The target is a PaREP1 family protein from Sulfolobaceae: MTRNKAKSLLINSVRRVKISLFYLESGFIDEARKEIQKSWREVISALLILNLYSIVEDNKDREIIHYSVPRSKIFSISKSLEDRGYKDLVKISSMYFSSLQELPKSEIKVLISALADEEIMHIKEWFSEIWDEKLDEMLNEVKIRR

The starting design is a minibinder of 84 residues: MFNFFGLSSSEKKQKIAEEFLRILKKNPLSSFSRKELKKELANLFFNAVDQEELKEFREALSPEEKKLVKKVLHEIMEDFDDED

Co-folded model of the target and the binder:
Amino acid sequence: MTRNKAKSLLINSVRRVKISLFYLESGFIDEARKEIQKSWREVISALLILNLYSIVEDNKDREIIHYSVPRSKIFSISKSLEDRGYKDLVKISSMYFSSLQELPKSEIKVLISALADEEIMHIKEWFSEIWDEKLDEMLNEVKIRR
Amino acid sequence: MFNFFGLSSSEKKQKIAEEFLRILKKNPLSSFSRKELKKELANLFFNAVDQEELKEFREALSPEEKKLVKKVLHEIMEDFDDED
């Protein structure tokens, strides 16, 4: 059950990367930004679920699994996960927070693309324990468009 | 849980996407029902696709059609958010 939830979130995060890049190339900058932000929140939530499975008896941890990761918690969760061996999460979450700011369109376009690239580059390694052929096909489709 | 009998390969999904794109050469996106658009766009974007076909699809859309695709993709993602 918990691994299925994490996989569902991961699949959606890849779908959102694909949609975000379509929006970016179609000139829908605000929508592209929103999708890549939601994608990152899904990645962090999926990683959190996978790392709480072996120790989850705590009601607070169960509440996190039932709710999406709040924006205010993304940085602290990223630090905890990075300390557990998931490389570059703090760096990418800092880019996520930068994307929440009012930026010139040229800067936000570059930032959206960079967030997509960072996610594409890392998710296979981060999620190796649940990675399968379907996810690999989805990811390769996104990489080819880049 | 629904199990698709006869679904065997990504080649079927690719052929469905190619047929959709072929019909669009003669018919606007607005000629499809919302239910049909959701099904066809979900397949096109997430289950199949020659990368050149997706680029051609995007470049062929009018501004109004791009807005429709955006709205339908949003609805598709909401449906996915509701899945376990």

The site is mostly helical. Target residues I19, L21, F22 and Y23 form a hydrophobic patch with F28, which sits in a loop. Around it lie the target's basic R15, R16 and K18 and its acidic E25 and E31, while the end of its chain adds E141, V142, I144 and R145. All structures and outcomes here are computed, so statements about binding reflect predicted interface quality, with no experiment behind them. Each mutant is made from the best design so far, called the parent.

The first mutant combines L54E and R58E in the binder's helix 3. L54 has no consistent partner, while R58 lies against target F22 and E25. With these mutations, the predicted association deteriorates sharply, and the model cannot place the binder with confidence. A likely reason is that the new negative charges sit badly near the target's acidic E25 and hydrophobic F22.

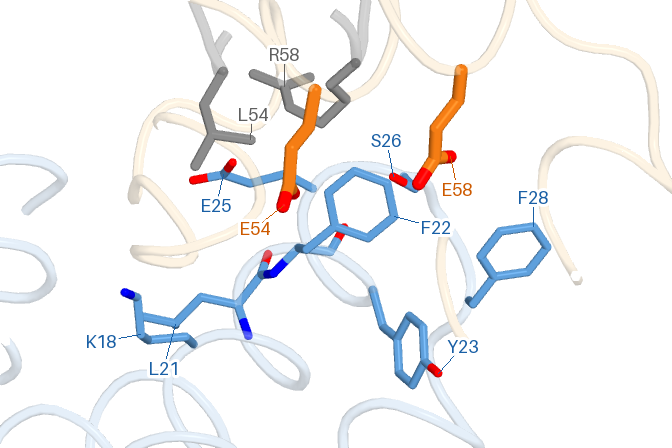
L54E and R58E laid onto the parent's pose near target F22 and E25, with old side chains in gray, new ones in orange and target residues in blue. Each close-up shows one of several predicted models, with close polar atoms joined by dashes; the text counts only contacts that most of the models share.

L54I gives that same unengaged leucine a different branching pattern. This mutation is expected to strengthen the complex, and the mutant becomes the parent. I54 only grazes target F22. Isoleucine may fit the edge of the hydrophobic patch better, though so light a contact is a thin explanation.

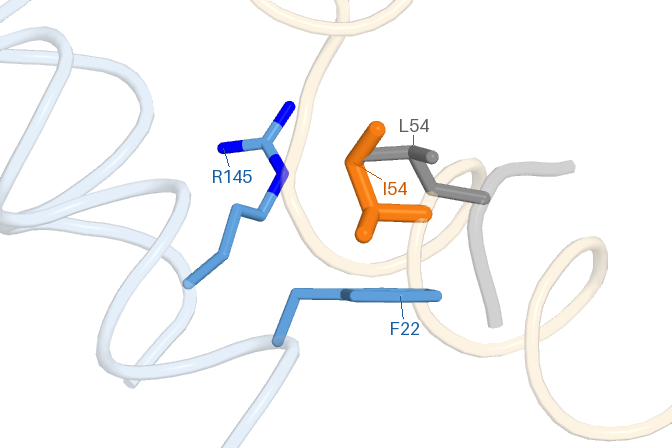
L54I, with target F22 and R145.

Next come A48G, at a loop residue that brushes target E141, and R58A, at the arginine now resting on target F22, E25 and S26. The model says the pair weakens the interface, so it is dropped. G48 still brushes E141, but A58 reaches only F22. Nearby, binder I54 settles on target F22 and binder K55 on target E25, while binder E59 comes close to that same acid. Losing arginine's reach and adding a repulsion could explain the result, although the glycine may contribute.

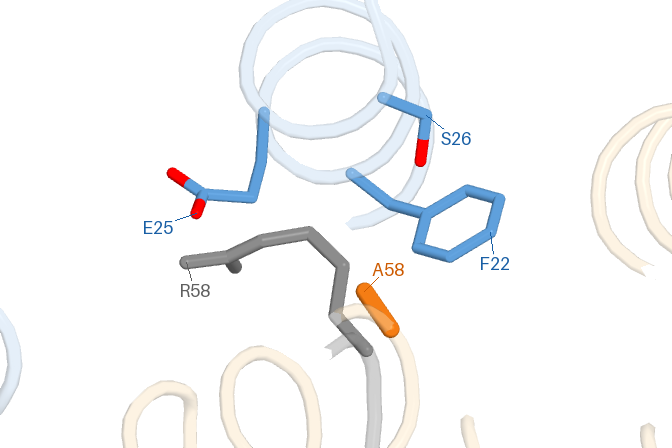
R58A, with target F22, E25 and S26.

F45Y and D81A alter separate parts of the interface. In helix 2, F45 leans on target F22 and has a backbone hydrogen bond with target K18. In helix 4, D81 hydrogen-bonds to target N12 and forms a salt bridge with target R16, despite lying near the target's acidic E42. This mutant may well bind far less tightly than the parent, as the prediction finds no reliable pose. Burying a hydroxyl could be costly, and so could removing the aspartate's polar bonds.

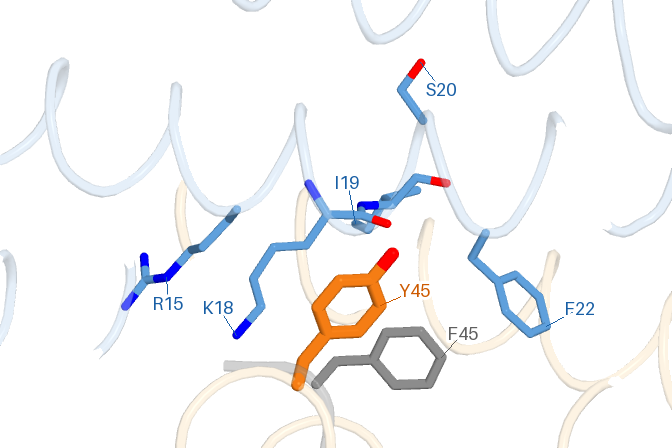
F45Y overlaid on the parent's pose, near target K18, I19 and F22.

V49G removes a loop side chain that just reaches target E141, and F80Y adds a hydroxyl to a helix 4 ring lying against target R15. With both, the modelled association improves, and both are carried forward. G49 gains a backbone hydrogen bond to target K18, Y80 stays on R15, and binder Q51 regains a contact with target I144. Glycine's flexibility may let the loop turn toward the lysine, but its share cannot be separated from the tyrosine's.

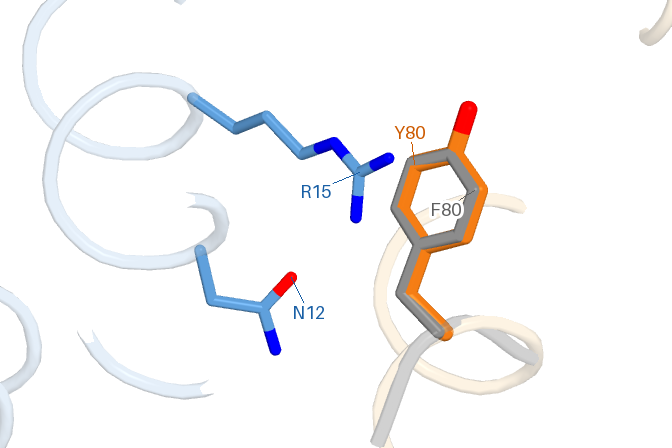
F80Y, with target N12 and R15.

K70R changes a busy residue in helix 4. K70 touches target Y23, F28 and E31, with a backbone hydrogen bond to Y23 and a salt bridge to E31. The swap is expected to leave the complex about unchanged, so the lysine stays. R70 reproduces all those interactions, though binder Q51 slips off target I144. Either long, positive side chain seems able to run along the rings and reach the acid.

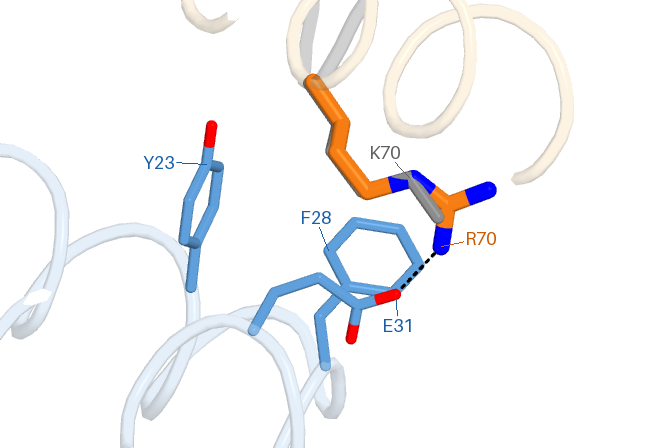
K70R, with target Y23, F28 and E31.

D50L and D81Y replace two aspartates, one in a loop against target E141 and the other bonded to target N12 and R16. The model says this greatly weakens the interface, leaving no trustworthy pose. Tyrosine is bulky and cannot make the salt bridge, which makes position 81 a suspect, but the leucine could also disturb the loop.

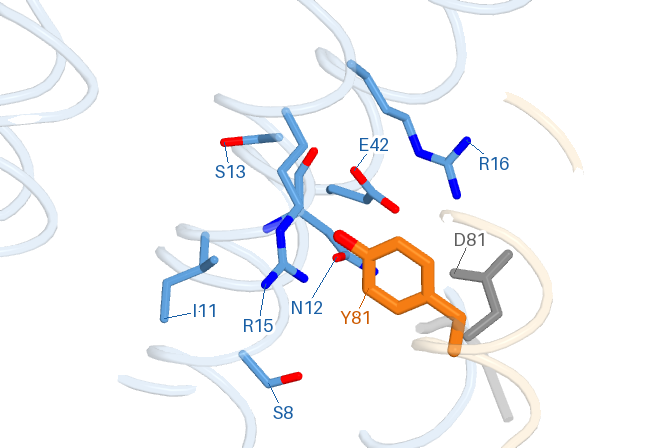
D81Y placed on the parent's pose, near target N12, R16 and E42.

E52Q neutralizes a helix 3 glutamate that has no lasting contact with the target. Taken alone, it is predicted to bind about as tightly as the parent, and it is not kept. Q52 does gain a hydrogen bond to target R145. Such a bond at the rim may be worth little, since water can satisfy the same groups.

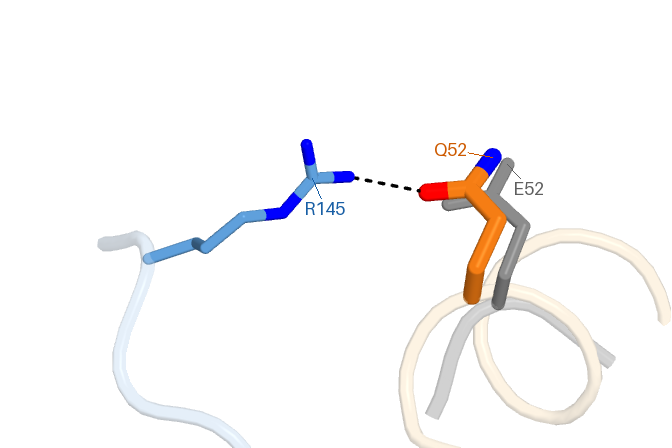
E52Q, with target R145.

V69S and M77D both make helix 4 more polar. V69 sits against target F22, and M77 stretches across target R15, R16 and I19. With these mutations, the computed association deteriorates badly, and no convincing pose emerges. An aspartate beside arginines sounds attractive, but methionine probably serves to cover I19 and the arginines' carbon stems. Serine likewise offers F22 less nonpolar surface than valine does.

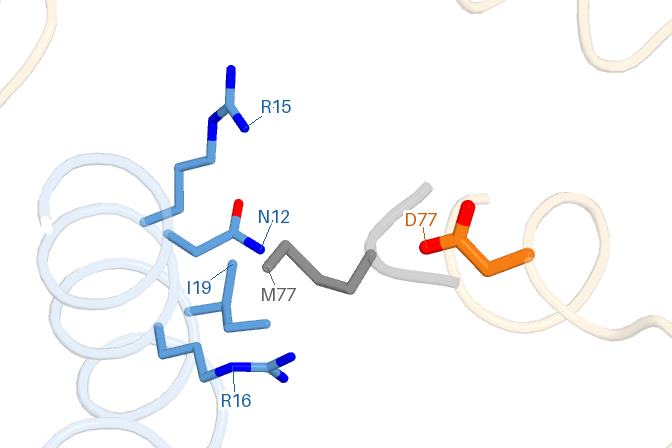
M77D laid onto the parent's pose, near target R15, R16 and I19.

F46S removes a helix 2 ring that nestles against target R15 and I19. This one mutation is expected to weaken the complex greatly. S46 barely reaches target K18, and the effects spread: binder K67 leaves target F28, and binder D81 loses its hydrogen bond to target N12. The phenylalanine appears to be an anchor that also helps keep helix 4 seated.

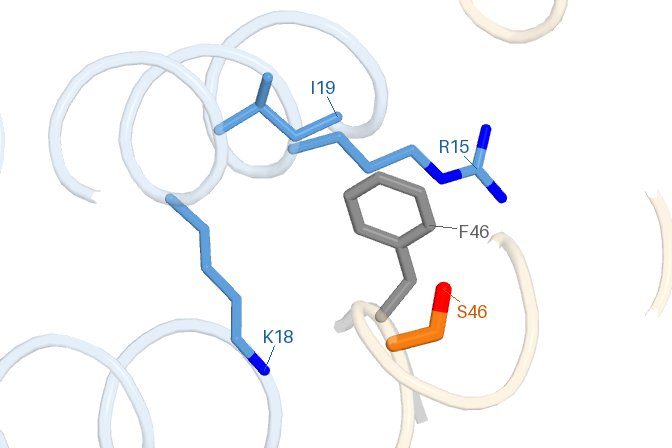
F46S, with target R15, K18 and I19.

F45W enlarges the ring on target F22, while M77E puts a charge where methionine meets target R15, R16 and I19. The model says the interface is much weaker, with the binder's placement uncertain. Glutamate is closer to methionine in length than aspartate is, so charge may be the shared problem at 77. The tryptophan might also simply be too large.

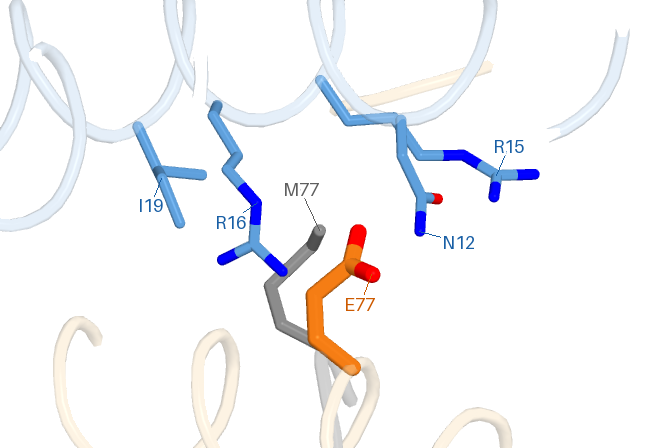
M77E overlaid on the parent's pose, near target R15, R16 and I19.

Y80W swaps the tyrosine on target R15 for a bigger aromatic. On its own, it is predicted to make binding far looser than the parent's. W80 still lies against R15, but binder L73 loses touch with target I19. The extra bulk may nudge helix 4 off the hydrophobic patch, a cost that looking only at the mutated residue would miss.

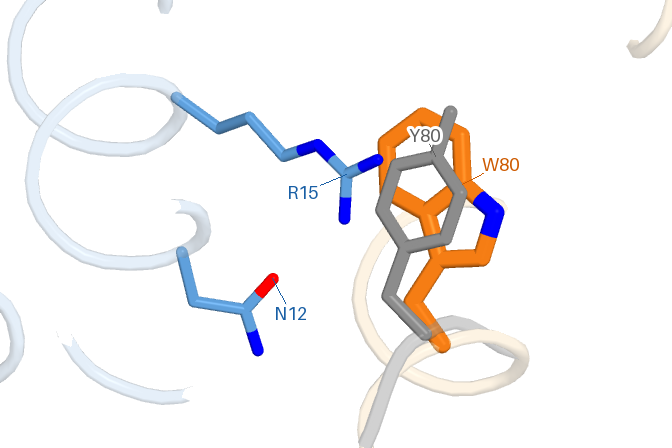
Y80W, with target N12 and R15.

D81Y returns, now with D84Q. D81 bonds to target N12 and R16, and D84, at the binder's tail, makes a salt bridge with target K5 and a hydrogen bond with target S8. With both acids gone, the predicted association deteriorates severely, and there is no dependable pose. Every mutant lacking D81 has fared this way, which suggests its polar bonds matter, though each carries a second mutation.

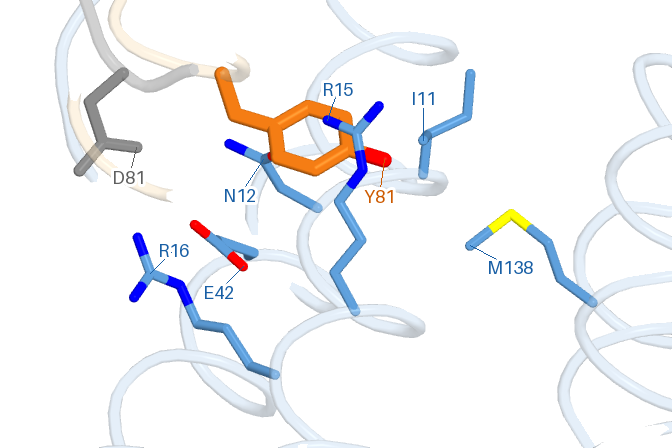
D81Y placed on the parent's pose, near target N12, R15 and R16.

K70F and L73F put rings into helix 4, where K70 engages target Y23, F28 and E31, and L73 covers target I19 and F22. The pair is expected to weaken the complex drastically, and the model settles on no clear arrangement. Phenylalanine cannot pair with E31 as lysine does, and the added rings may crowd a surface that is already filled.

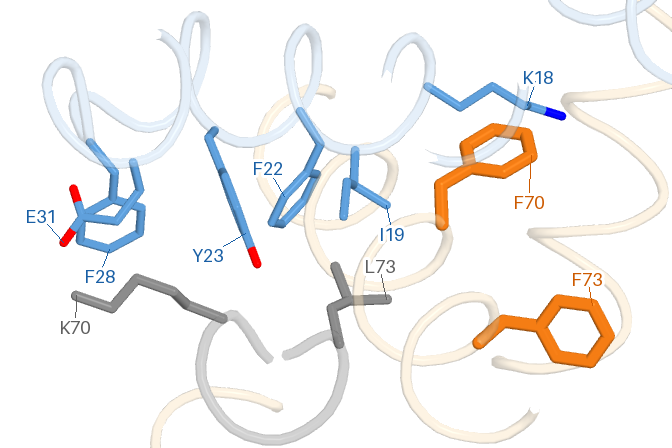
K70F and L73F laid onto the parent's pose, near target I19, F22, Y23, F28 and E31.

F2L changes a loop residue with no regular target contact, and Q51M changes a helix 3 residue lying on target V142, I144 and R145. The model says the interface strengthens, and this mutant becomes the parent. L2 remains unengaged. M51 now fits against target K18, L21 and V142, and its backbone hydrogen-bonds to that of target E141. Binder K13 also gains salt bridges to target E137 and E141, and binder I54 closes onto target F22. Methionine tucking into a largely nonpolar niche is the likelier cause, although F2L is not ruled out.

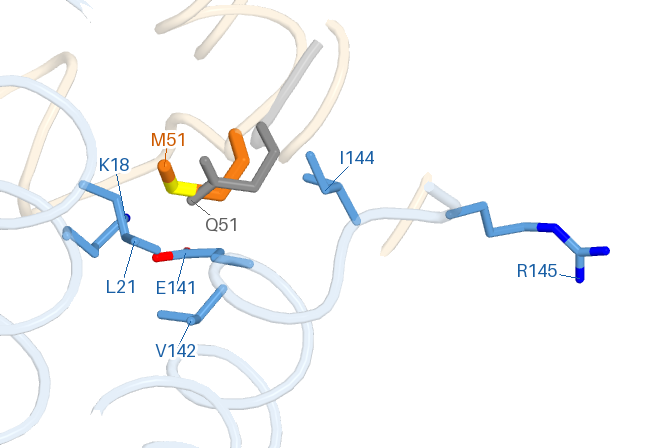
Q51M, with target K18, L21, E141 and V142.

E52V and L61I come together. In this parent, E52 touches target I144, and the loop residue L61 touches target F22. By prediction, the mutant may well bind as tightly as the parent, which stays. V52 rests on target R145, I61 loses steady contact, and binder F57 takes up a place on F22. The salt bridges from binder K13 disappear, so they may be dispensable, or offset by the new packing.

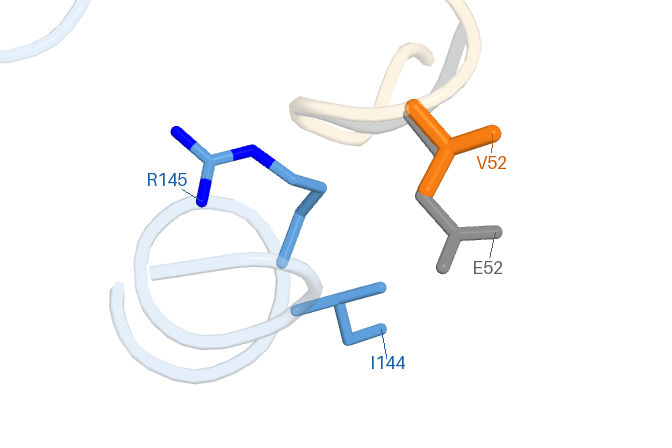
E52V, with target I144 and R145.

N47H alters a helix 2 residue that only skims target E141. With it, the modelled association deteriorates, and the asparagine is retained. H47 skims E141 too, but salt bridges are lost between binder K13 and target E137 and E141, and between binder D84 and target K5. The local contact does not explain the decline; a small shift of the whole binder might.

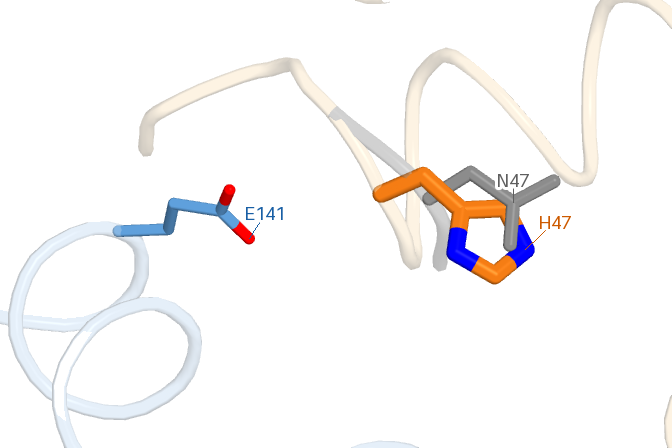
N47H, with target E141.

The best design overall carries F2L, V49G, Q51M, L54I and F80Y, and its predicted interface is confident and far better than the starting one: MLNFFGLSSSEKKQKIAEEFLRILKKNPLSSFSRKELKKELANLFFNAGDMEEIKEFREALSPEEKKLVKKVLHEIMEDYDDED

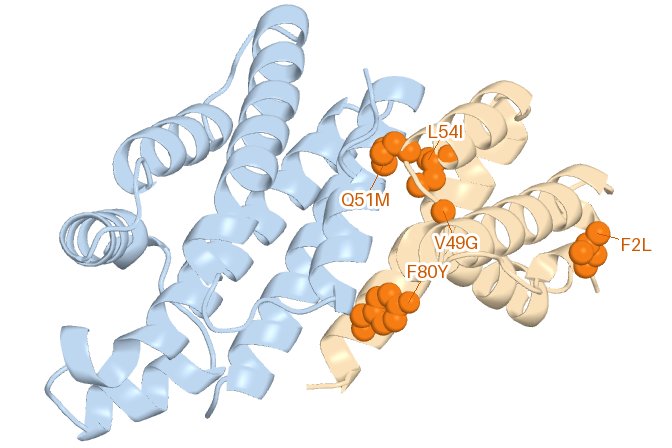
The final complex, with the target in pale blue, the binder in pale orange and side chains that differ from the start as orange spheres.

The predictions favor a binder that covers the target's I19 and F22, and the stem of its R15, with well-fitted hydrophobic side chains. Binder F46 has the clearest individual support, with F45, V69, L73 and M77 completing that surface and isoleucine preferred over leucine at 54. Position 80 accommodates phenylalanine or tyrosine. Near target K18, the favored design has a flexible glycine at 49 and a long, nonpolar methionine at 51, though each arrives with another mutation.

Around that core, the predictions favor complementary charges: arginine at 58 near target E25, lysine or arginine at 70 by target E31, and aspartates at 81 and 84 facing target R16 and K5. Position 52 looks tolerant. They disfavor serine at 46, tryptophan at 80 and, less strongly, histidine at 47. On the less direct evidence of paired mutations, they also argue against acids at 54, 58 or 77, larger or new rings at 45, 70 or 73, and giving up D81.